# Mutations of a minibinder against a Dictyobacter LTD domain-containing protein

The target is an LTD domain-containing protein from Dictyobacter.

Target sequence: MAADTHKQDTFLTIHNSGSTNFPGYTITINDAGSGTLVYEECRYAPERPQCQKEDKTFPLQTFQLSPIRQLLSQIGSIQNIPGHSCIKSISMGSTTNMFYQGQKSGDISCINSSDPPLYQNLKKEVDALIAQATRSS

Starting binder sequence: NDEEEFEEMLEELAQGDPESLVKFLEKVEANPGLSLALVGNRLVIRMEDREFVIILDEEEKEIVQEFFKRR

All structures and outcomes here are computed predictions, and none has been checked by experiment.

Mutant 1. If the binder is given Ile54Val, it is predicted to bind the target worse than the parent sequence, which for now is the starting design. The mutation shortens a branched hydrophobic side chain in the binder's third strand by one carbon. Neither version can be placed reliably on the target, so the decline cannot be traced to a lost contact. Ile54 stays.

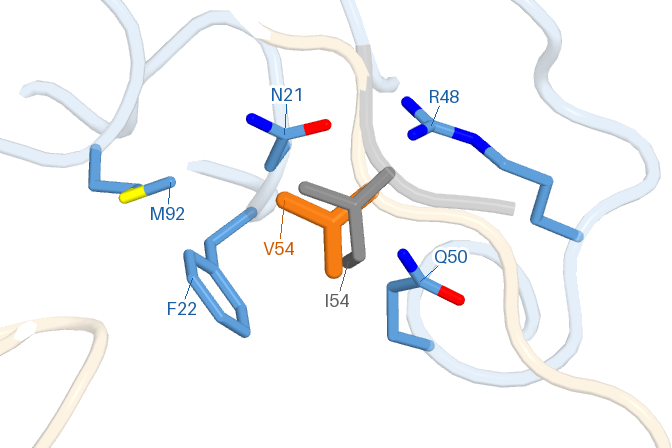
Ile54Val, with the old side chain in gray, the new one in orange, and target residues Asn21, Phe22, Arg48, Gln50 and Met92 in blue. Dashes in these pictures mark polar contacts in a single prediction; the description keeps to bonds found in a majority of the models.

Mutant 2. The Ile55Asp form of the binder is predicted to grip the target less tightly than the parent sequence. The binding geometry is uncertain both before and after this change in the third strand. Aspartate is charged and generally suits a strand less well than isoleucine, so the cost may lie in the fold or in the loss of hydrophobic surface. The mutation is dropped.

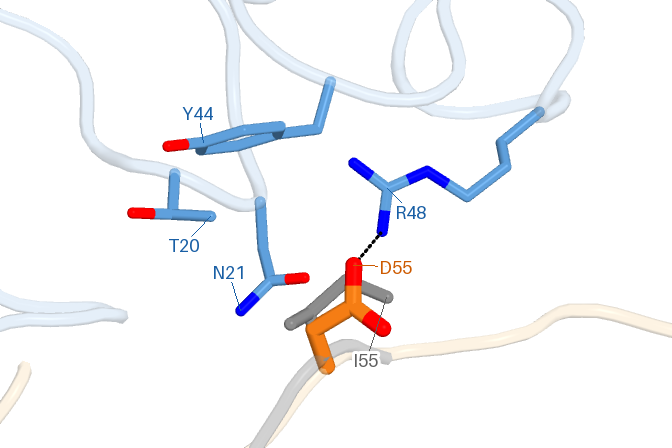
Ile55Asp, shown with target residues Thr20, Asn21, Tyr44 and Arg48.

Mutant 3. Gly16Arg/Glu51Leu versus the parent sequence: predicted binding is worse. A flexible loop glycine in the binder becomes a long, positively charged residue, and an acidic residue in the third strand becomes hydrophobic. There is no dependable model of either complex, and the effects of the two mutations cannot be separated. Neither is kept.

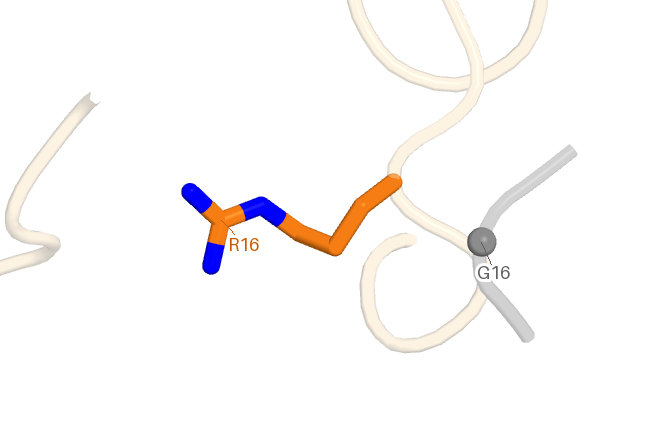
Gly16Arg, with the parent binder overlaid on the mutant's pose and no target residue near enough to draw.

Mutant 4. With Leu21Tyr, the binder is expected to bind the target worse than the parent sequence does. The mutation puts a larger aromatic side chain with a polar hydroxyl into the binder's second helix. How either version sits on the target remains unresolved, so contacts offer no explanation. Leu21 stays.

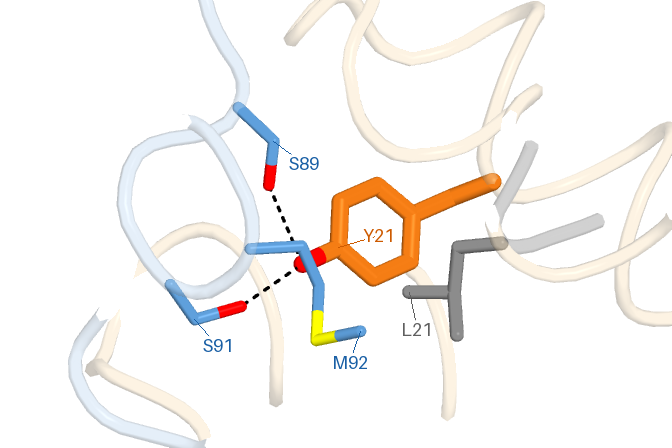
Leu21Tyr, shown with target residues Ser89, Ser91 and Met92.

Mutant 5. The Glu60Lys form is expected to hold the target less tightly than the parent sequence. This reverses a charge in the binder's third helix and exchanges a hydrogen-bond acceptor for a donor. Neither form has a trustworthy placement that would show which property matters, and Glu60 is retained.

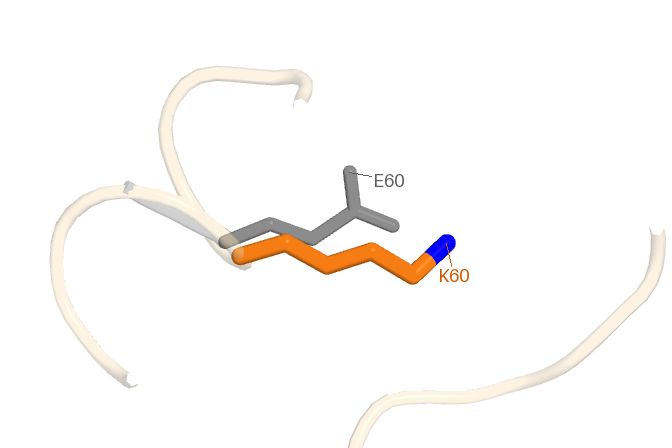
Glu60Lys, with the parent binder superposed on the mutant's pose and no target residue within drawing range.

Mutant 6. Leu13Met versus the parent sequence: computed binding is worse. This position in the binder's first helix stays hydrophobic, but its side chain becomes unbranched and more flexible. No clear binding mode emerges with either residue, which leaves the cause open. The parent sequence is unchanged.

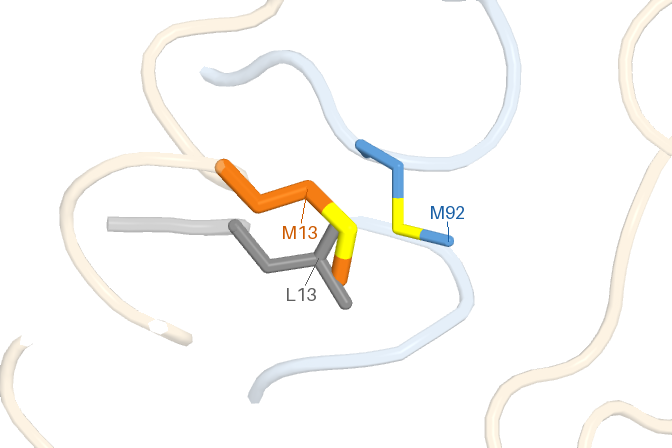
Leu13Met, shown with target residue Met92.

Mutant 7. If the binder is given Ile54Glu/Leu56Ile, it is predicted to bind worse than the parent sequence. The pair puts a negative charge in the binder's third strand and shifts the branch point of a side chain in the following loop. Again, no reliable contacts are available. Both mutants that replace Ile54 so far have fared worse, although here the second mutation could share the blame. Both changes are discarded.

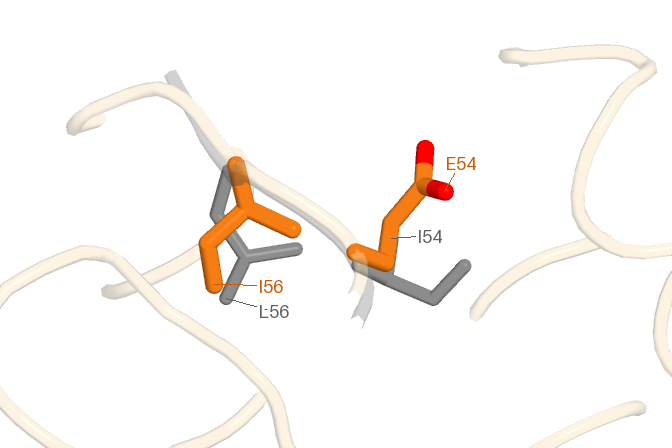
Ile54Glu/Leu56Ile, with the parent binder overlaid on the mutant's pose and no target residue close enough to show.

Mutant 8. The Ala14Ile/Asp57Asn form is predicted to grip less tightly than the parent sequence. It adds a bulky, beta-branched side chain to the binder's first helix and removes a negative charge from the loop after the third strand. Isoleucine favors helices less than alanine does, which is one possible cost, but both complexes are uncertain and neither mutation is tested alone. Neither goes forward.

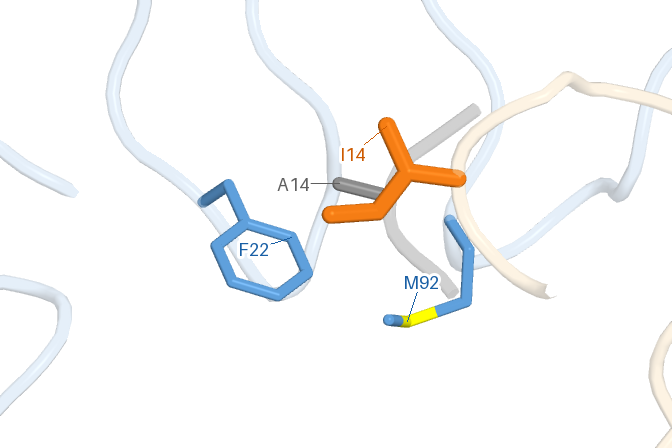
Ala14Ile, shown with target residues Phe22 and Met92.

Mutant 9. Arg50Met/Val53Pro versus the parent sequence: predicted binding is better. Both mutations lie in the binder's third strand, and the previously uncertain complex now has a well-defined arrangement. Binder Met50 rests against target Pro49. Binder Pro53 lies against target Arg48, and its backbone forms hydrogen bonds with target Arg48 and Gln50. Proline may hold the backbone in a shape suited to these bonds, while methionine may help by offering a nonpolar surface and removing a positive charge near target Arg48. This comparison cannot divide the credit between them. The double mutant becomes the parent sequence.

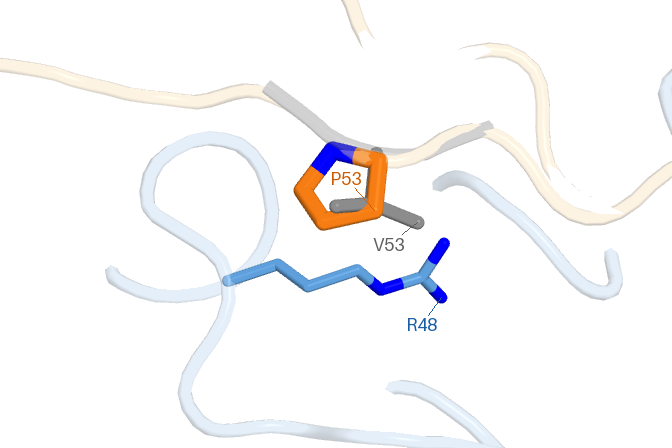
Val53Pro, shown with target residue Arg48.

Mutant 10. Given Glu60Gln, the binder is expected to bind far worse than the new parent sequence. In the parent, Glu60 reaches from the binder's third helix to hydrogen-bond with target Ser89 and Ser91, and it also contacts target Met92. With glutamine, the binder no longer has a reliable placement. The two side chains are nearly the same size, so the inference is that this serine-rich target loop needs the charged carboxylate, a stronger hydrogen-bond acceptor than an amide. The earlier decline with Glu60Lys is consistent with that reading. Glu60 stays.

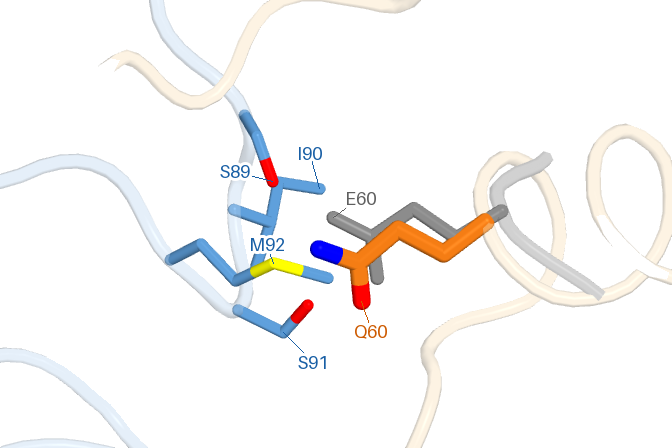
Glu60Gln overlaid on the parent's pose, with target residues Ser89, Ile90, Ser91 and Met92.

Mutant 11. The Pro53Ser form is predicted to hold the target far less tightly than the parent sequence. The defined complex is lost, including the arrangement in which binder Pro53 leans on target Arg48 and bonds through its backbone to target Arg48 and Gln50. Serine has a backbone carbonyl too and could in principle accept the same bonds. That it does not suffice suggests that the proline ring matters, through its rigidity, its nonpolar surface or both. Pro53 is retained.

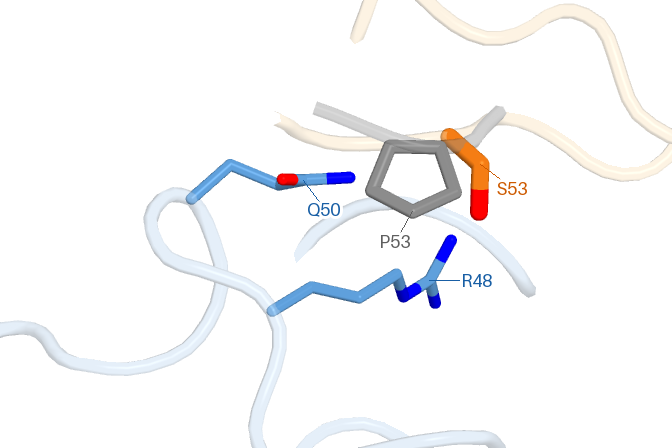
Pro53Ser overlaid on the parent's pose, with target residues Arg48 and Gln50.

Mutant 12. Leu56Arg versus the parent sequence: modelled binding is far worse. Leu56, in the binder loop after the third strand, only grazes target Ser91 and Met92, yet the arginine mutant cannot be placed with confidence. Those light contacts alone hardly explain so large a decline. A long, charged side chain may be difficult to fit between the proteins here, or the leucine may support the binder's own fold. The mutation is dropped.

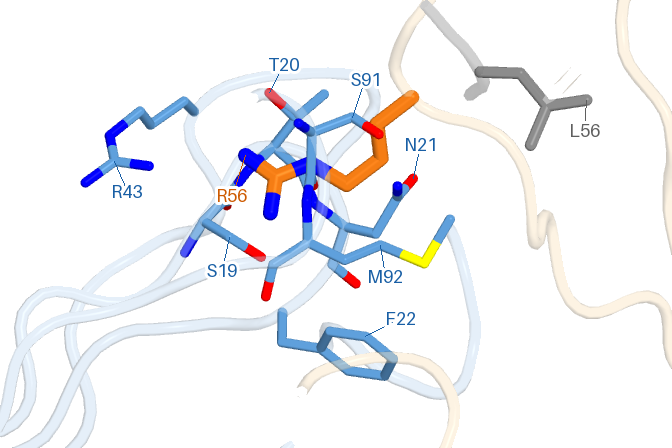
Leu56Arg overlaid on the parent's pose, with target residues including Asn21, Phe22, Arg43, Ser91 and Met92.

Mutant 13. If the binder is given Pro53Thr, it is expected to bind worse than the parent sequence. The decline is smaller than with serine, but the proline's contacts with target Arg48 and Gln50 again give way to an uncertain complex. Threonine's extra methyl group and preference for strands may soften the loss. Still, valine, serine and threonine all lack proline's ring, and none has yielded a defined complex at this binder position, which points to the ring as the useful feature. Pro53 stays.

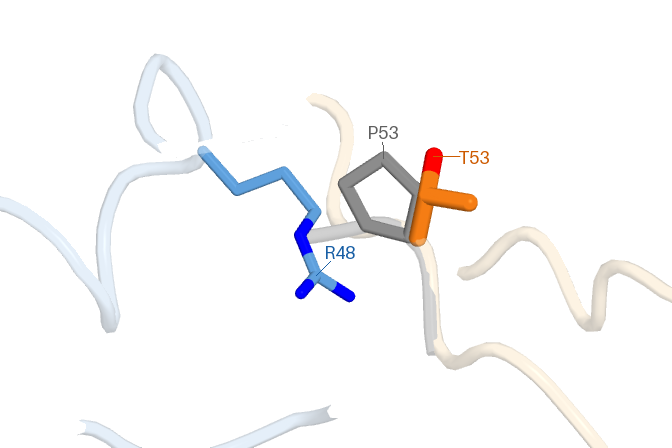
Pro53Thr, shown with target residue Arg48.

Mutant 14. The Ala14Gln form is predicted to grip the target far more tightly than the parent sequence. This residue in the binder's first helix sits against target Phe22 both before and after the change, so no new partner accounts for the size of the gain. Glutamine may cover more of the aromatic ring with its longer side chain while remaining comfortable in a helix. Isoleucine, also larger than alanine, appeared here in a mutant that fared worse, but it branches close to the backbone and came with a second mutation in a different parent. Ala14Gln joins Arg50Met/Val53Pro in the parent sequence.

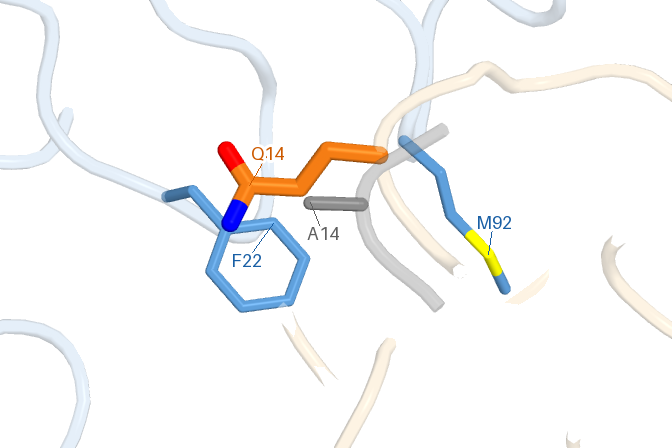
Ala14Gln, shown with target residues Phe22 and Met92.

Mutant 15. Ile54Phe versus the parent sequence: predicted binding is better. Isoleucine at this position in the binder's third strand contacts only target Asn21. Phenylalanine keeps that contact and also reaches target Phe22, Gln50 and Met92, bridging separate segments of the target chain. The larger ring probably fills space that isoleucine leaves open, and aromatic and methionine side chains make favorable neighbors for it. A preference for hydrophobic bulk also fits the earlier declines with valine and with the glutamate-containing double mutant, although those lacked a defined complex. Ile54Phe is carried forward.

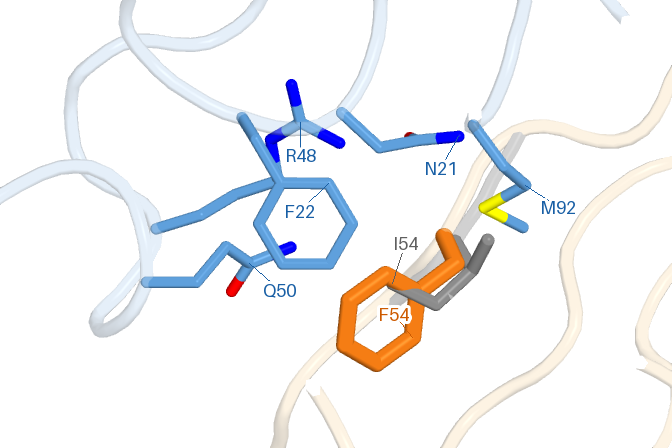
Ile54Phe, shown with target residues Asn21, Phe22, Arg48, Gln50 and Met92.

Mutant 16. With Asp57Gln, the binder is predicted to bind far worse than the parent sequence. Asp57, in the binder loop leading to the third helix, only brushes target Ser89 and Ser91, whereas glutamine settles against target Ile90. This exchange of contacts does not explain the large loss. Aspartate just ahead of a helix often caps it, so one possibility is that Asp57 steadies the segment carrying binder Glu60. Gaining a contact is evidently no guarantee of a better design, and Asp57 stays.

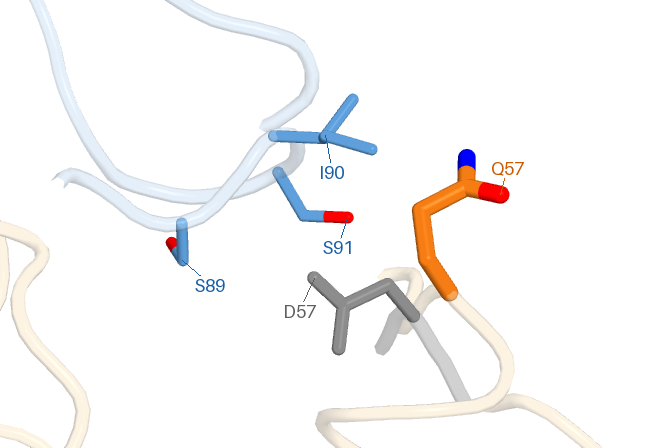
Asp57Gln, shown with target residues Ser89, Ile90 and Ser91.

Mutant 17. The Glu8Leu form is expected to grip the target about as tightly as the parent sequence. Glu8, in the binder's first helix, lies along target Arg135 and forms a salt bridge with it. Leucine keeps the packing but gives up the charge pairing, and neighboring binder Glu7 stops packing against target Ser136. The salt bridge may be worth little on balance, perhaps because binder Glu11 also pairs with target Arg135 in the parent. With no clear gain, the mutation is not kept.

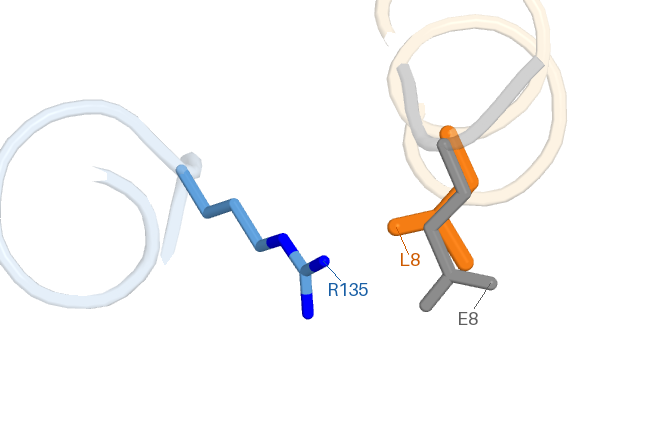
Glu8Leu, shown with target residue Arg135.

The best design overall is mutant 15, which carries Ala14Gln/Arg50Met/Val53Pro/Ile54Phe. It is predicted to bind far better than the starting design, and its interface is modelled with confidence.

Final binder sequence: NDEEEFEEMLEELQQGDPESLVKFLEKVEANPGLSLALVGNRLVIRMEDMEFPFILDEEEKEIVQEFFKRR

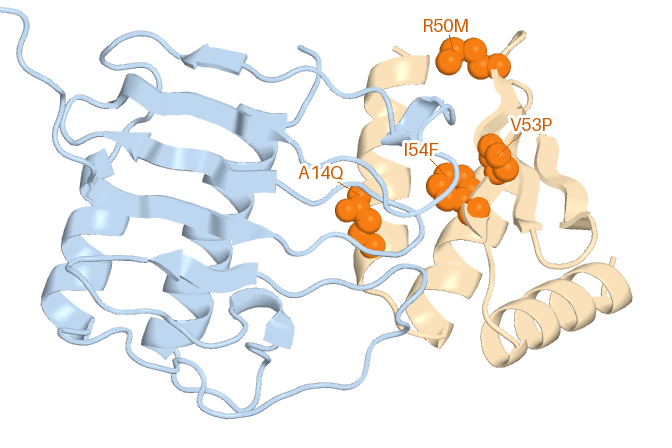
The whole final complex, with the target in pale blue, the binder in pale orange, and the side chains changed by Ala14Gln/Arg50Met/Val53Pro/Ile54Phe as orange spheres.

The predictions favor a binder that covers target Phe22 and Met92 with well-fitted, largely nonpolar surface. An aromatic ring at binder position 54 reaches both, as does binder Leu13, while binder Leu10 and Gln14 add to the packing around target Phe22. At position 14, glutamine is strongly preferred to alanine.

Along the binder's third strand, the favored residue at position 53 is proline, whose backbone bonds to target Arg48 and Gln50. Hydrophobic binder residues flank it: Met50 and Phe52 meet target Pro49, and Ile55 lies against target Thr20 while its backbone bonds to target Asn21. The separate value of Met50 is untested. Toward the target's serine-rich loop, the predictions favor a carboxylate at binder position 60 to accept hydrogen bonds from target Ser89 and Ser91, alongside a backbone bond from binder Gly16 to target Ser89. Binder Glu4, Glu7, Glu8 and Glu11 engage the target's tail from Arg135 to Ser137, although position 8 takes leucine about equally well.

In the binder, the predictions argue against serine or threonine at position 53, a shorter side chain at 54, and neutralizing or reversing the charge at 60. They also disfavor arginine at 56 and glutamine at 57, where the original leucine and aspartate are best kept even though they touch the target only lightly.